Mutations in a minibinder against a Lachnospiraceae Fur family regulator

The target is a Fur family transcriptional regulator from Lachnospiraceae. The site is a mostly helical surface, where exposed tyrosines and small aliphatic side chains lie among basic residues, with a loop at one edge.

Target sequence: MEMIISFKSCEVIYMCQEERFQEVLNQLKKAGYRITEQRKLLLHIILNNEYSSCKEIYYAAKKQDDKVGIATVYRTVQLLEDMELIHKEMVVRI

Starting binder, 64 residues: SSIIEIAEDYLFEAFQKGSLEIIKKTAKDIYELFKKQGYSEEDLKKLKKYLDSVIKEWIEDEEN

Structure prediction before any mutation:
Amino acid sequence: MEMIISFKSCEVIYMCQEERFQEVLNQLKKAGYRITEQRKLLLHIILNNEYSSCKEIYYAAKKQDDKVGIATVYRTVQLLEDMELIHKEMVVRI
Amino acid sequence: SSIIEIAEDYLFEAFQKGSLEIIKKTAKDIYELFKKQGYSEEDLKKLKKYLDSVIKEWIEDEEN
Repeated sequence: MEMIISFKSCEVIYMCQEERFQEVLNQLKKAGYRITEQRKLLLHIILNNEYSSCKEIYYAAKKQDDKVGIATVYRTVQLLEDMELIHKEMVVRI
Repeated sequence: SSIIEIAEDYLFEAFQKGSLEIIKKTAKDIYELFKKQGYSEEDLKKLKKYLDSVIKEWIEDEEN
């Protein structure tokens, strides 16, 4: 059984990919969160890849920025879930 | 695979809980488990350094 991240916000899914990215960044800024380069990278990976696990997101991010750590990934995912932009599902992959 | 990759598999579940106390406890449990399994002192040093860096990263990210 595996935790999968998927898009939740119906308002975001109506947009093209770049508009989605900018809208999510805007919502994070309004909520008072810092926008770091690593958070931008993770957001890009999450928004462009449907049904990814946090583990898959981590390894994809590490390929582009070797300094990305596991803590940053999970905090970014938690932020997006708290803002109801994504949700987590438990799925069985066979 | 490497000792670090195995440790990361255990850490992913602890990070899903999002609690510094759980993460610290899981890190300690990982270290003691690998020590009990007889990993070399060199491997245990790598593991300790990695686990300490993960906890530091979690604390620093919370401050931001």

All structures and outcomes described here are computed predictions, and none has been checked by experiment.

The binder uses two helices. From helix 1, F12 and F15 cover the target patch around I70 and Y74, while E8 and D9 make polar contacts with target K55, Y58 and Y59. From helix 3, E57 meets target G69, A71 and T72, and W58, D61 and E62 gather around target R75. The terminal N64 reaches target R34. Each mutant is made from the best design so far, the parent sequence, and compared with it.

F12K, in helix 1, ranks lower than the parent sequence. The phenylalanine lies among target K55, Y58, I70 and Y74, and with lysine there the binder cannot be placed reliably. Losing the ring probably empties a hydrophobic hollow, and the new positive charge would sit beside target K55.

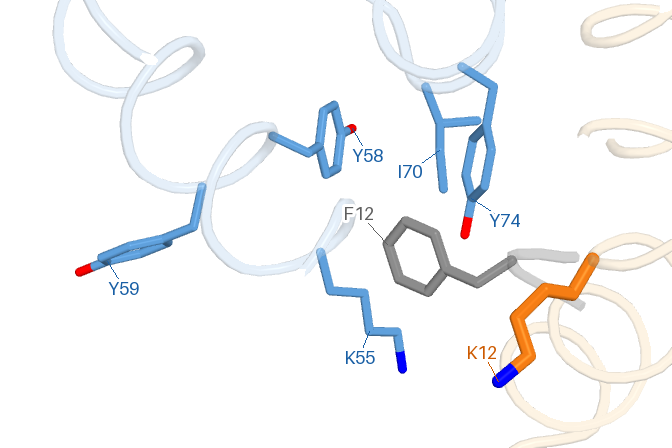
F12K beside target K55, Y58, I70 and Y74, with the old side chain gray, the new one orange and the target residues blue. The close-ups each come from a single predicted structure, whose polar contacts are dashed; the text goes by what most predictions agree on, which may be fewer bonds.

E57Q/N64Q scores about level with the parent sequence, which is retained. Q57 keeps the hydrogen bond to target T72 and the contact with A71 but lets go of G69. At the tail, Q64 loses the hydrogen bond to target R34 and only grazes that region. In this pairing, at least, position 57 can do without its charge.

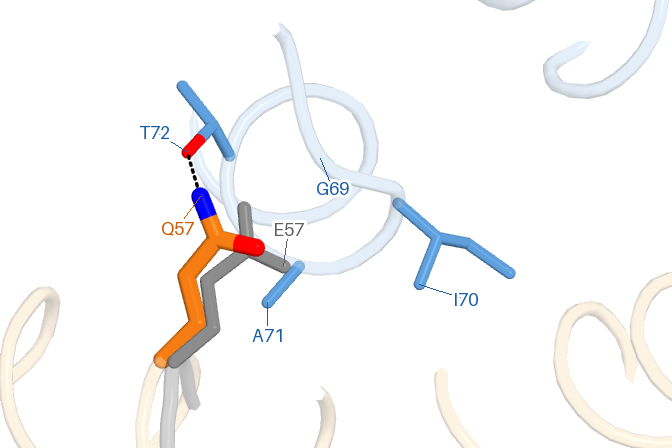
E57Q with target G69, I70, A71 and T72.

E8I/E57G is inferior by the score, and gives no dependable model of the complex. Isoleucine cannot form the hydrogen bonds from binder E8 to target Y58 and Y59, while glycine removes the side chain that reaches target G69 and T72 and may loosen helix 3. Either mutation could be responsible.

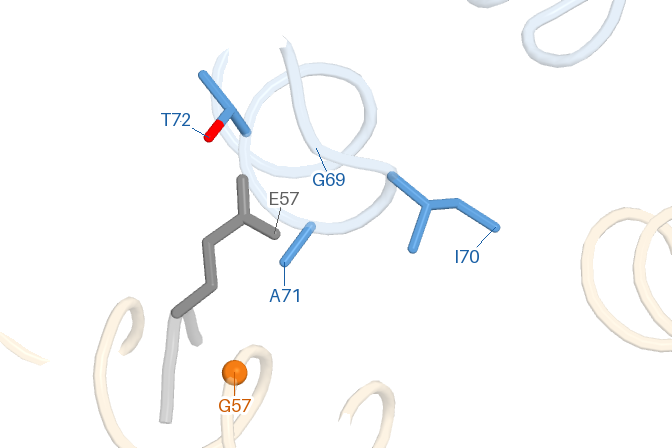
E57G with target G69, I70, A71 and T72.

E57L, on its own, is predicted to weaken binding. The bound arrangement becomes uncertain, so there are no new contacts to read. Leucine has roughly the bulk of glutamate but cannot hydrogen bond to target T72 or the G69 backbone. Since glutamine is tolerated, the polar tip seems to be what matters.

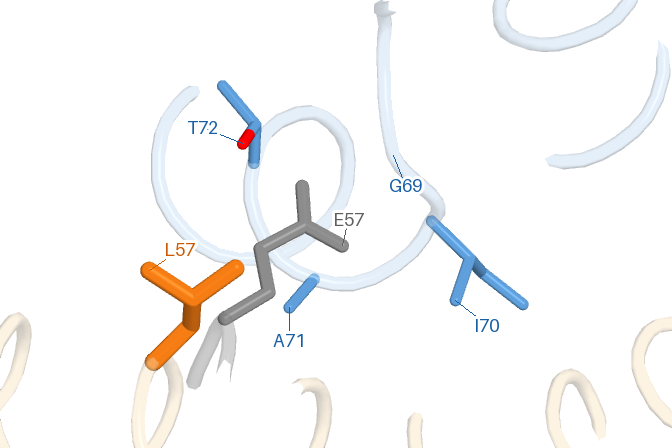
E57L with target G69, I70, A71 and T72.

L11P scores below the parent sequence. Binder L11 only brushes target I70, yet the mutant has no convincing docked position. The likely cause lies within the binder, as proline would disrupt helix 1 immediately before F12.

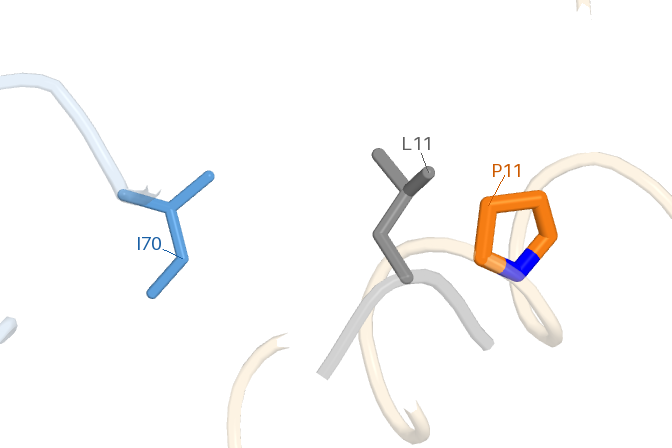
L11P with target I70.

E62A, near the end of helix 3, leaves the ranking essentially unchanged and is not adopted. The glutamate lies against target R75 and forms a salt bridge with it, whereas alanine hardly reaches it. That ion pair apparently adds little, perhaps because water competes for both charges.

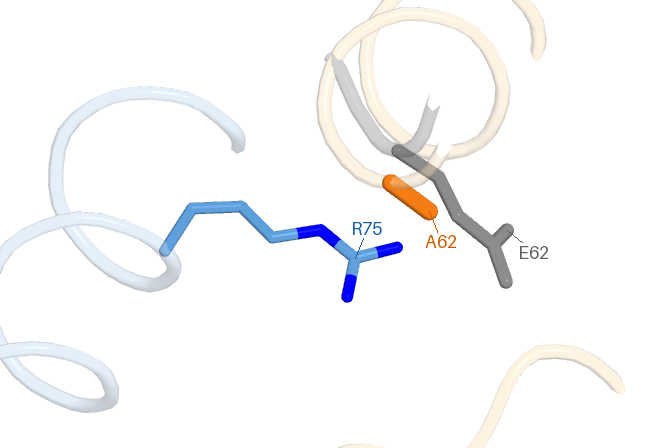
E62A with target R75.

D9E ranks higher and becomes the parent sequence. This helix 1 residue keeps its salt bridge to target K55 and adds a hydrogen bond to target Y59, plausibly because the extra methylene extends its reach. Binder F12 now also rests on Y59, and binder E57 exchanges its hydrogen bond to the backbone of target G69 for one to that of T72.

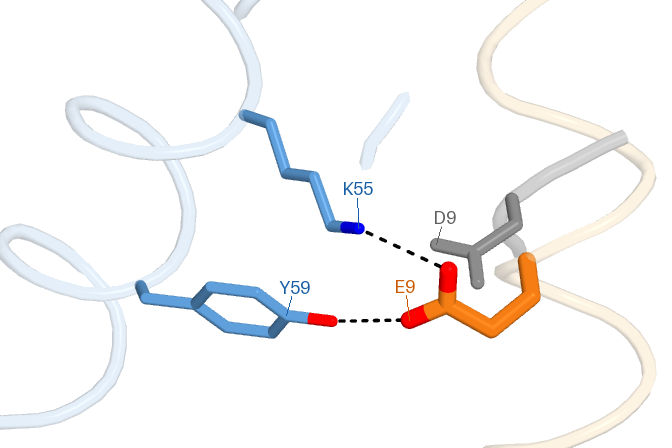
D9E with target K55 and Y59.

E57Y/N64D is predicted to bind more weakly, and no trustworthy complex emerges. Binder N64 makes only marginal contact in this parent sequence, whereas E57 hydrogen bonds to both the side chain and backbone of target T72. A bulky ring at that close junction is the likelier culprit, although the two mutations are not separated.

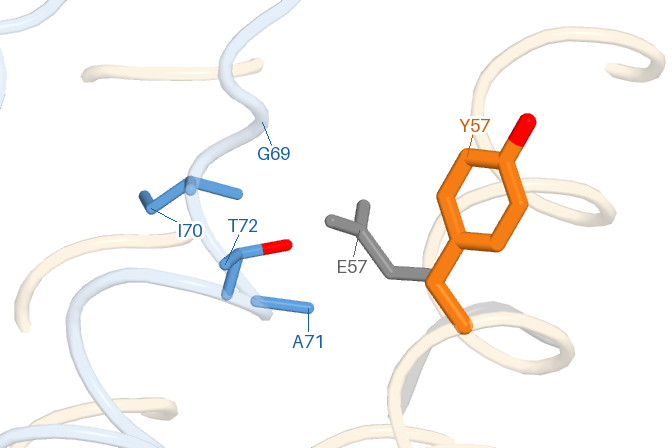
E57Y with target G69, I70, A71 and T72.

Y50F, in helix 3, ranks lower. The tyrosine just grazes target I70, and the phenylalanine makes no consistent contact. The hydrogen bond from binder E9 to target Y59 also disappears, but the contacts do not show how removing this hydroxyl would cause that.

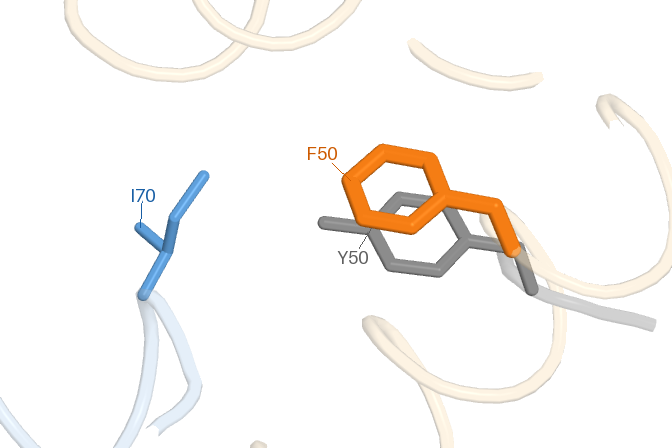
Y50F with target I70.

Q16W is inferior to the parent sequence by the score. The helix 1 glutamine rests on target Y74, while tryptophan lies against target I5, C54 and K88 instead. Binder F12 loses its contact with Y74, and the hydrogen bond to target Y59 passes from binder E9 to E8. The new peripheral contacts seem a poor exchange for the packing around Y74.

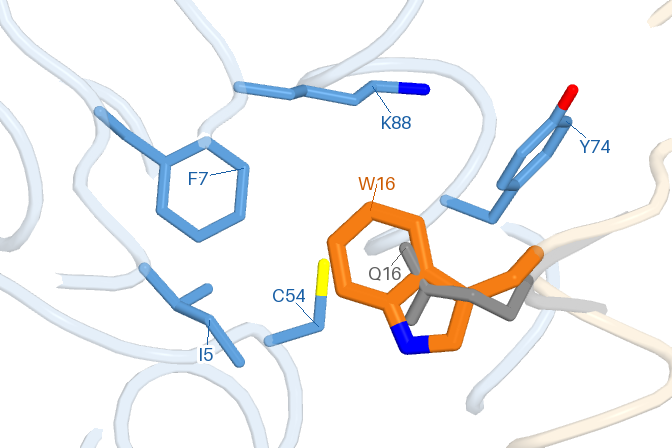
Q16W with target I5, F7, C54, Y74 and K88.

Q16E/E62Q is predicted to strengthen binding, and both mutations are carried forward. E16 stays on target Y74, adds a hydrogen bond to it and touches target M3. Q62 remains against target R75 without the salt bridge. Target I70 gains binder E8 and L11 as neighbours and loses V54, while binder E57 gives up target G69 and the T72 backbone. A carboxylate accepting a bond from the tyrosine hydroxyl is an attractive explanation, but neither mutation is tested alone.

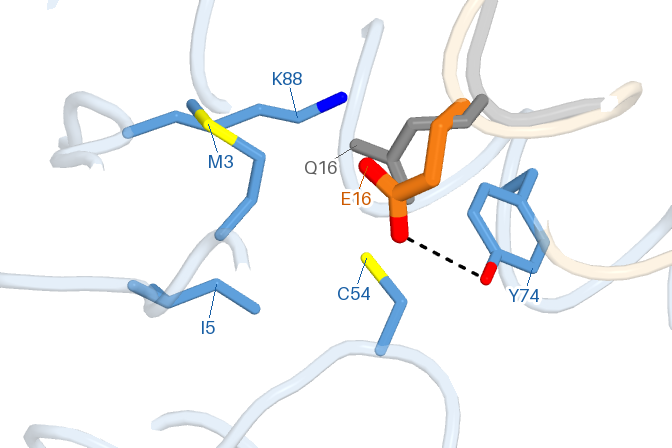
Q16E with target M3, I5, C54, Y74 and K88.

W58Y, in binder helix 3, scores above the parent sequence and is kept. The smaller ring still covers target A71 but gives up the tryptophan's contacts with R75. Binder E57 returns to target G69, D61 gains a backbone hydrogen bond to target R75, and N64 pairs backbone to backbone with target R34. Binder E16 and Q62 ease away from target M3 and R75, respectively. Tyrosine may let the end of the helix settle more favorably.

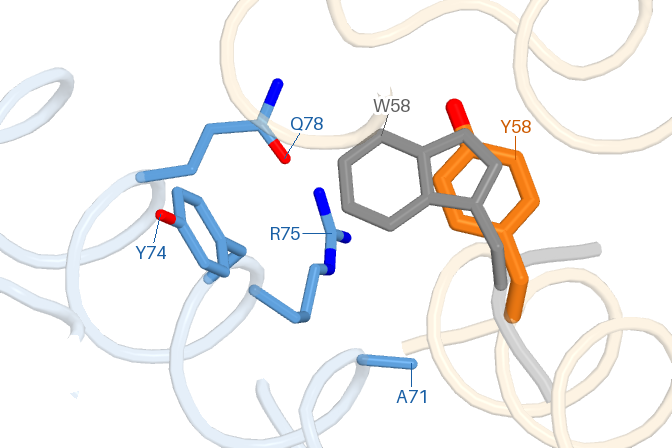
Binder W58Y with target A71, Y74, R75 and Q78.

Q62A ranks lower. The glutamine only skims target R75 and Q78, and alanine still skims R75, so the direct change is small. Nearby, binder Y58 picks up target R75, D61 loses its backbone hydrogen bond to that arginine, and N64 loses its backbone bonds to target R34 and R39. The cost may come from this shift of the tail, and evidently depends on context, since alanine here is neutral in the starting design.

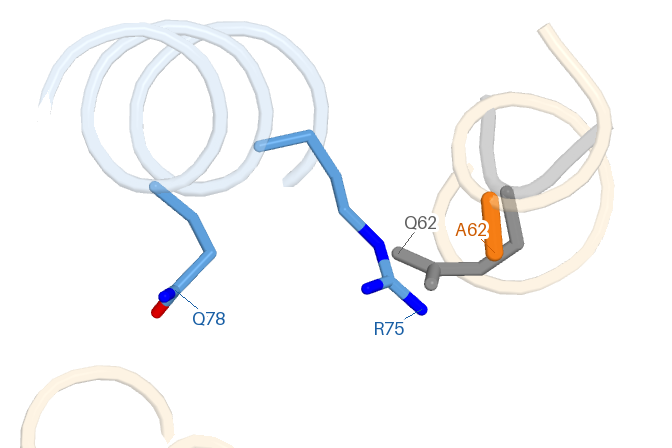
Q62A with target R75 and Q78.

S1P/Q62A also scores below the parent sequence. Neither serine nor proline at the binder's first position holds a contact with the target, and the changes around binder Y58, D61 and N64 repeat those of Q62A alone. That mutation is probably enough to account for the result.

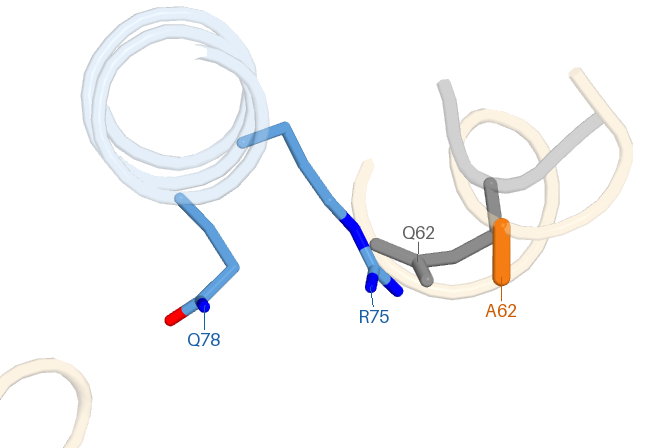
Q62A, from the double mutant, with target R75 and Q78.

Y58M in the binder is predicted to bind far more weakly. Where the tyrosine sits on target A71, methionine makes only glancing contact with A71 and R75. Binder D61 loses its bond to the target T72 backbone, N64 its backbone pairing with target R34, and E8 its contact with target I70. Gains elsewhere, including binder V54 on I70, do not compensate. Tryptophan and tyrosine both cover the small alanine, suggesting that a flat, rigid ring seats this helix better than a flexible chain.

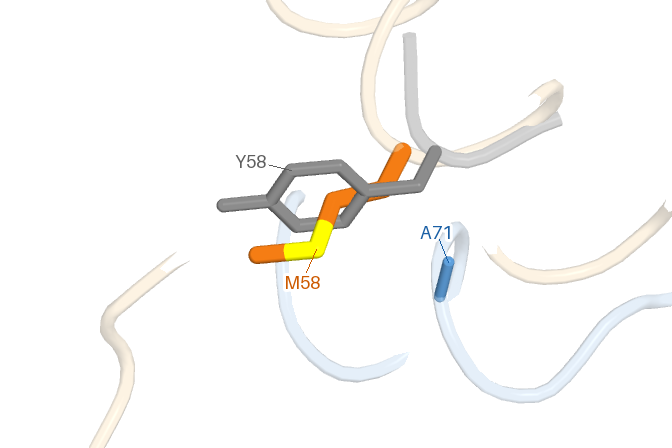
Binder Y58M with target A71.

I30T/D61A is superior by the score and becomes the parent sequence. Position 30, in helix 2, has no lasting target contact before or after. A61 keeps the packing and backbone hydrogen bond with target R75 but sheds the aspartate's links to target T72 and R39, while binder E57 gains hydrogen bonds to the backbones of target G69 and T72. Removing a neighbouring carboxylate may free E57 to fit better, though a contribution from I30T cannot be excluded.

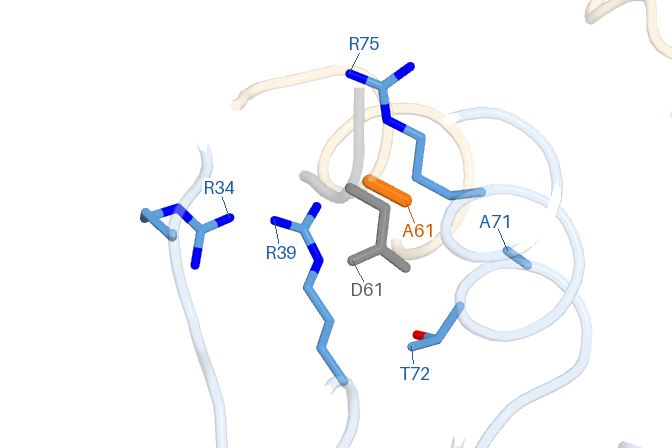
D61A with target R34, R39, A71, T72 and R75.

E16W/N64L ranks far lower. W16 touches target M3 and K88 in place of the hydrogen bond and packing with Y74, and binder F12 again loses Y74, as it does with Q16W. L64 lies against target Y33, R34 and R39 but lacks the asparagine's hydrogen bonds to G32 and R34. Both mutations trade polar bonds for hydrophobic bulk, and their shares of the loss cannot be told apart.

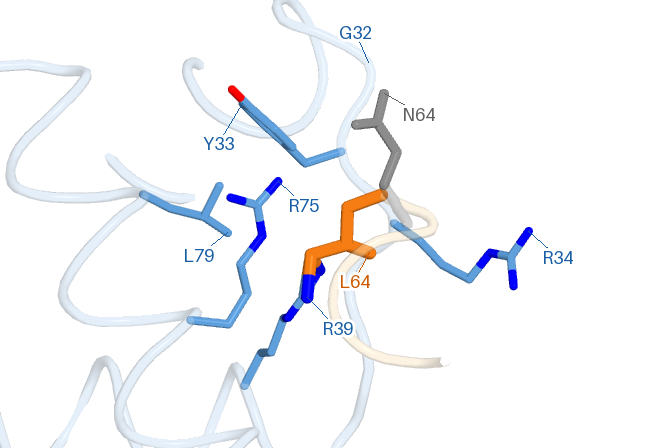
N64L with target G32, Y33, R34, R39, R75 and L79.

The best design is therefore the I30T/D61A mutant, which carries D9E/Q16E/I30T/W58Y/D61A/E62Q relative to the start. It ranks far higher than the starting binder, and its interface is predicted with confidence.

Final sequence: SSIIEIAEEYLFEAFEKGSLEIIKKTAKDTYELFKKQGYSEEDLKKLKKYLDSVIKEYIEAQEN

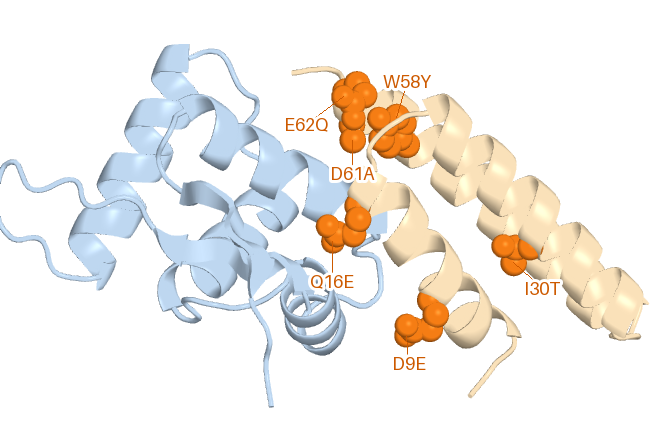
The final complex, with the target pale blue, the binder pale orange and the side chains that differ from the start as orange spheres.

Against this target, the predictions favor a hydrophobic centre bordered by well-placed polar groups. On binder helix 1, L11, F12 and F15 together cover target I70 and Y74. Glutamates suit the border, with E8 bonding to target Y58, E9 pairing with target K55 and E16 bonding to target Y74. On helix 3, position 57 is best served by glutamate or a similar polar side chain that reaches target T72, and position 58 by an aromatic ring over target A71, preferably tyrosine. Acidic partners for target R75 appear unnecessary, as alanine at 61 and glutamine at 62 serve in the best design, where N64 hydrogen bonds to the target loop at G32 and R34.

The predictions disfavor lysine at binder position 12, proline at 11, tryptophan at 16, phenylalanine at 50, methionine at 58 and replacements at 57 that abandon its hydrogen bonds. Once the binder's tail is seated against the target loop, alanine at 62 is also best avoided.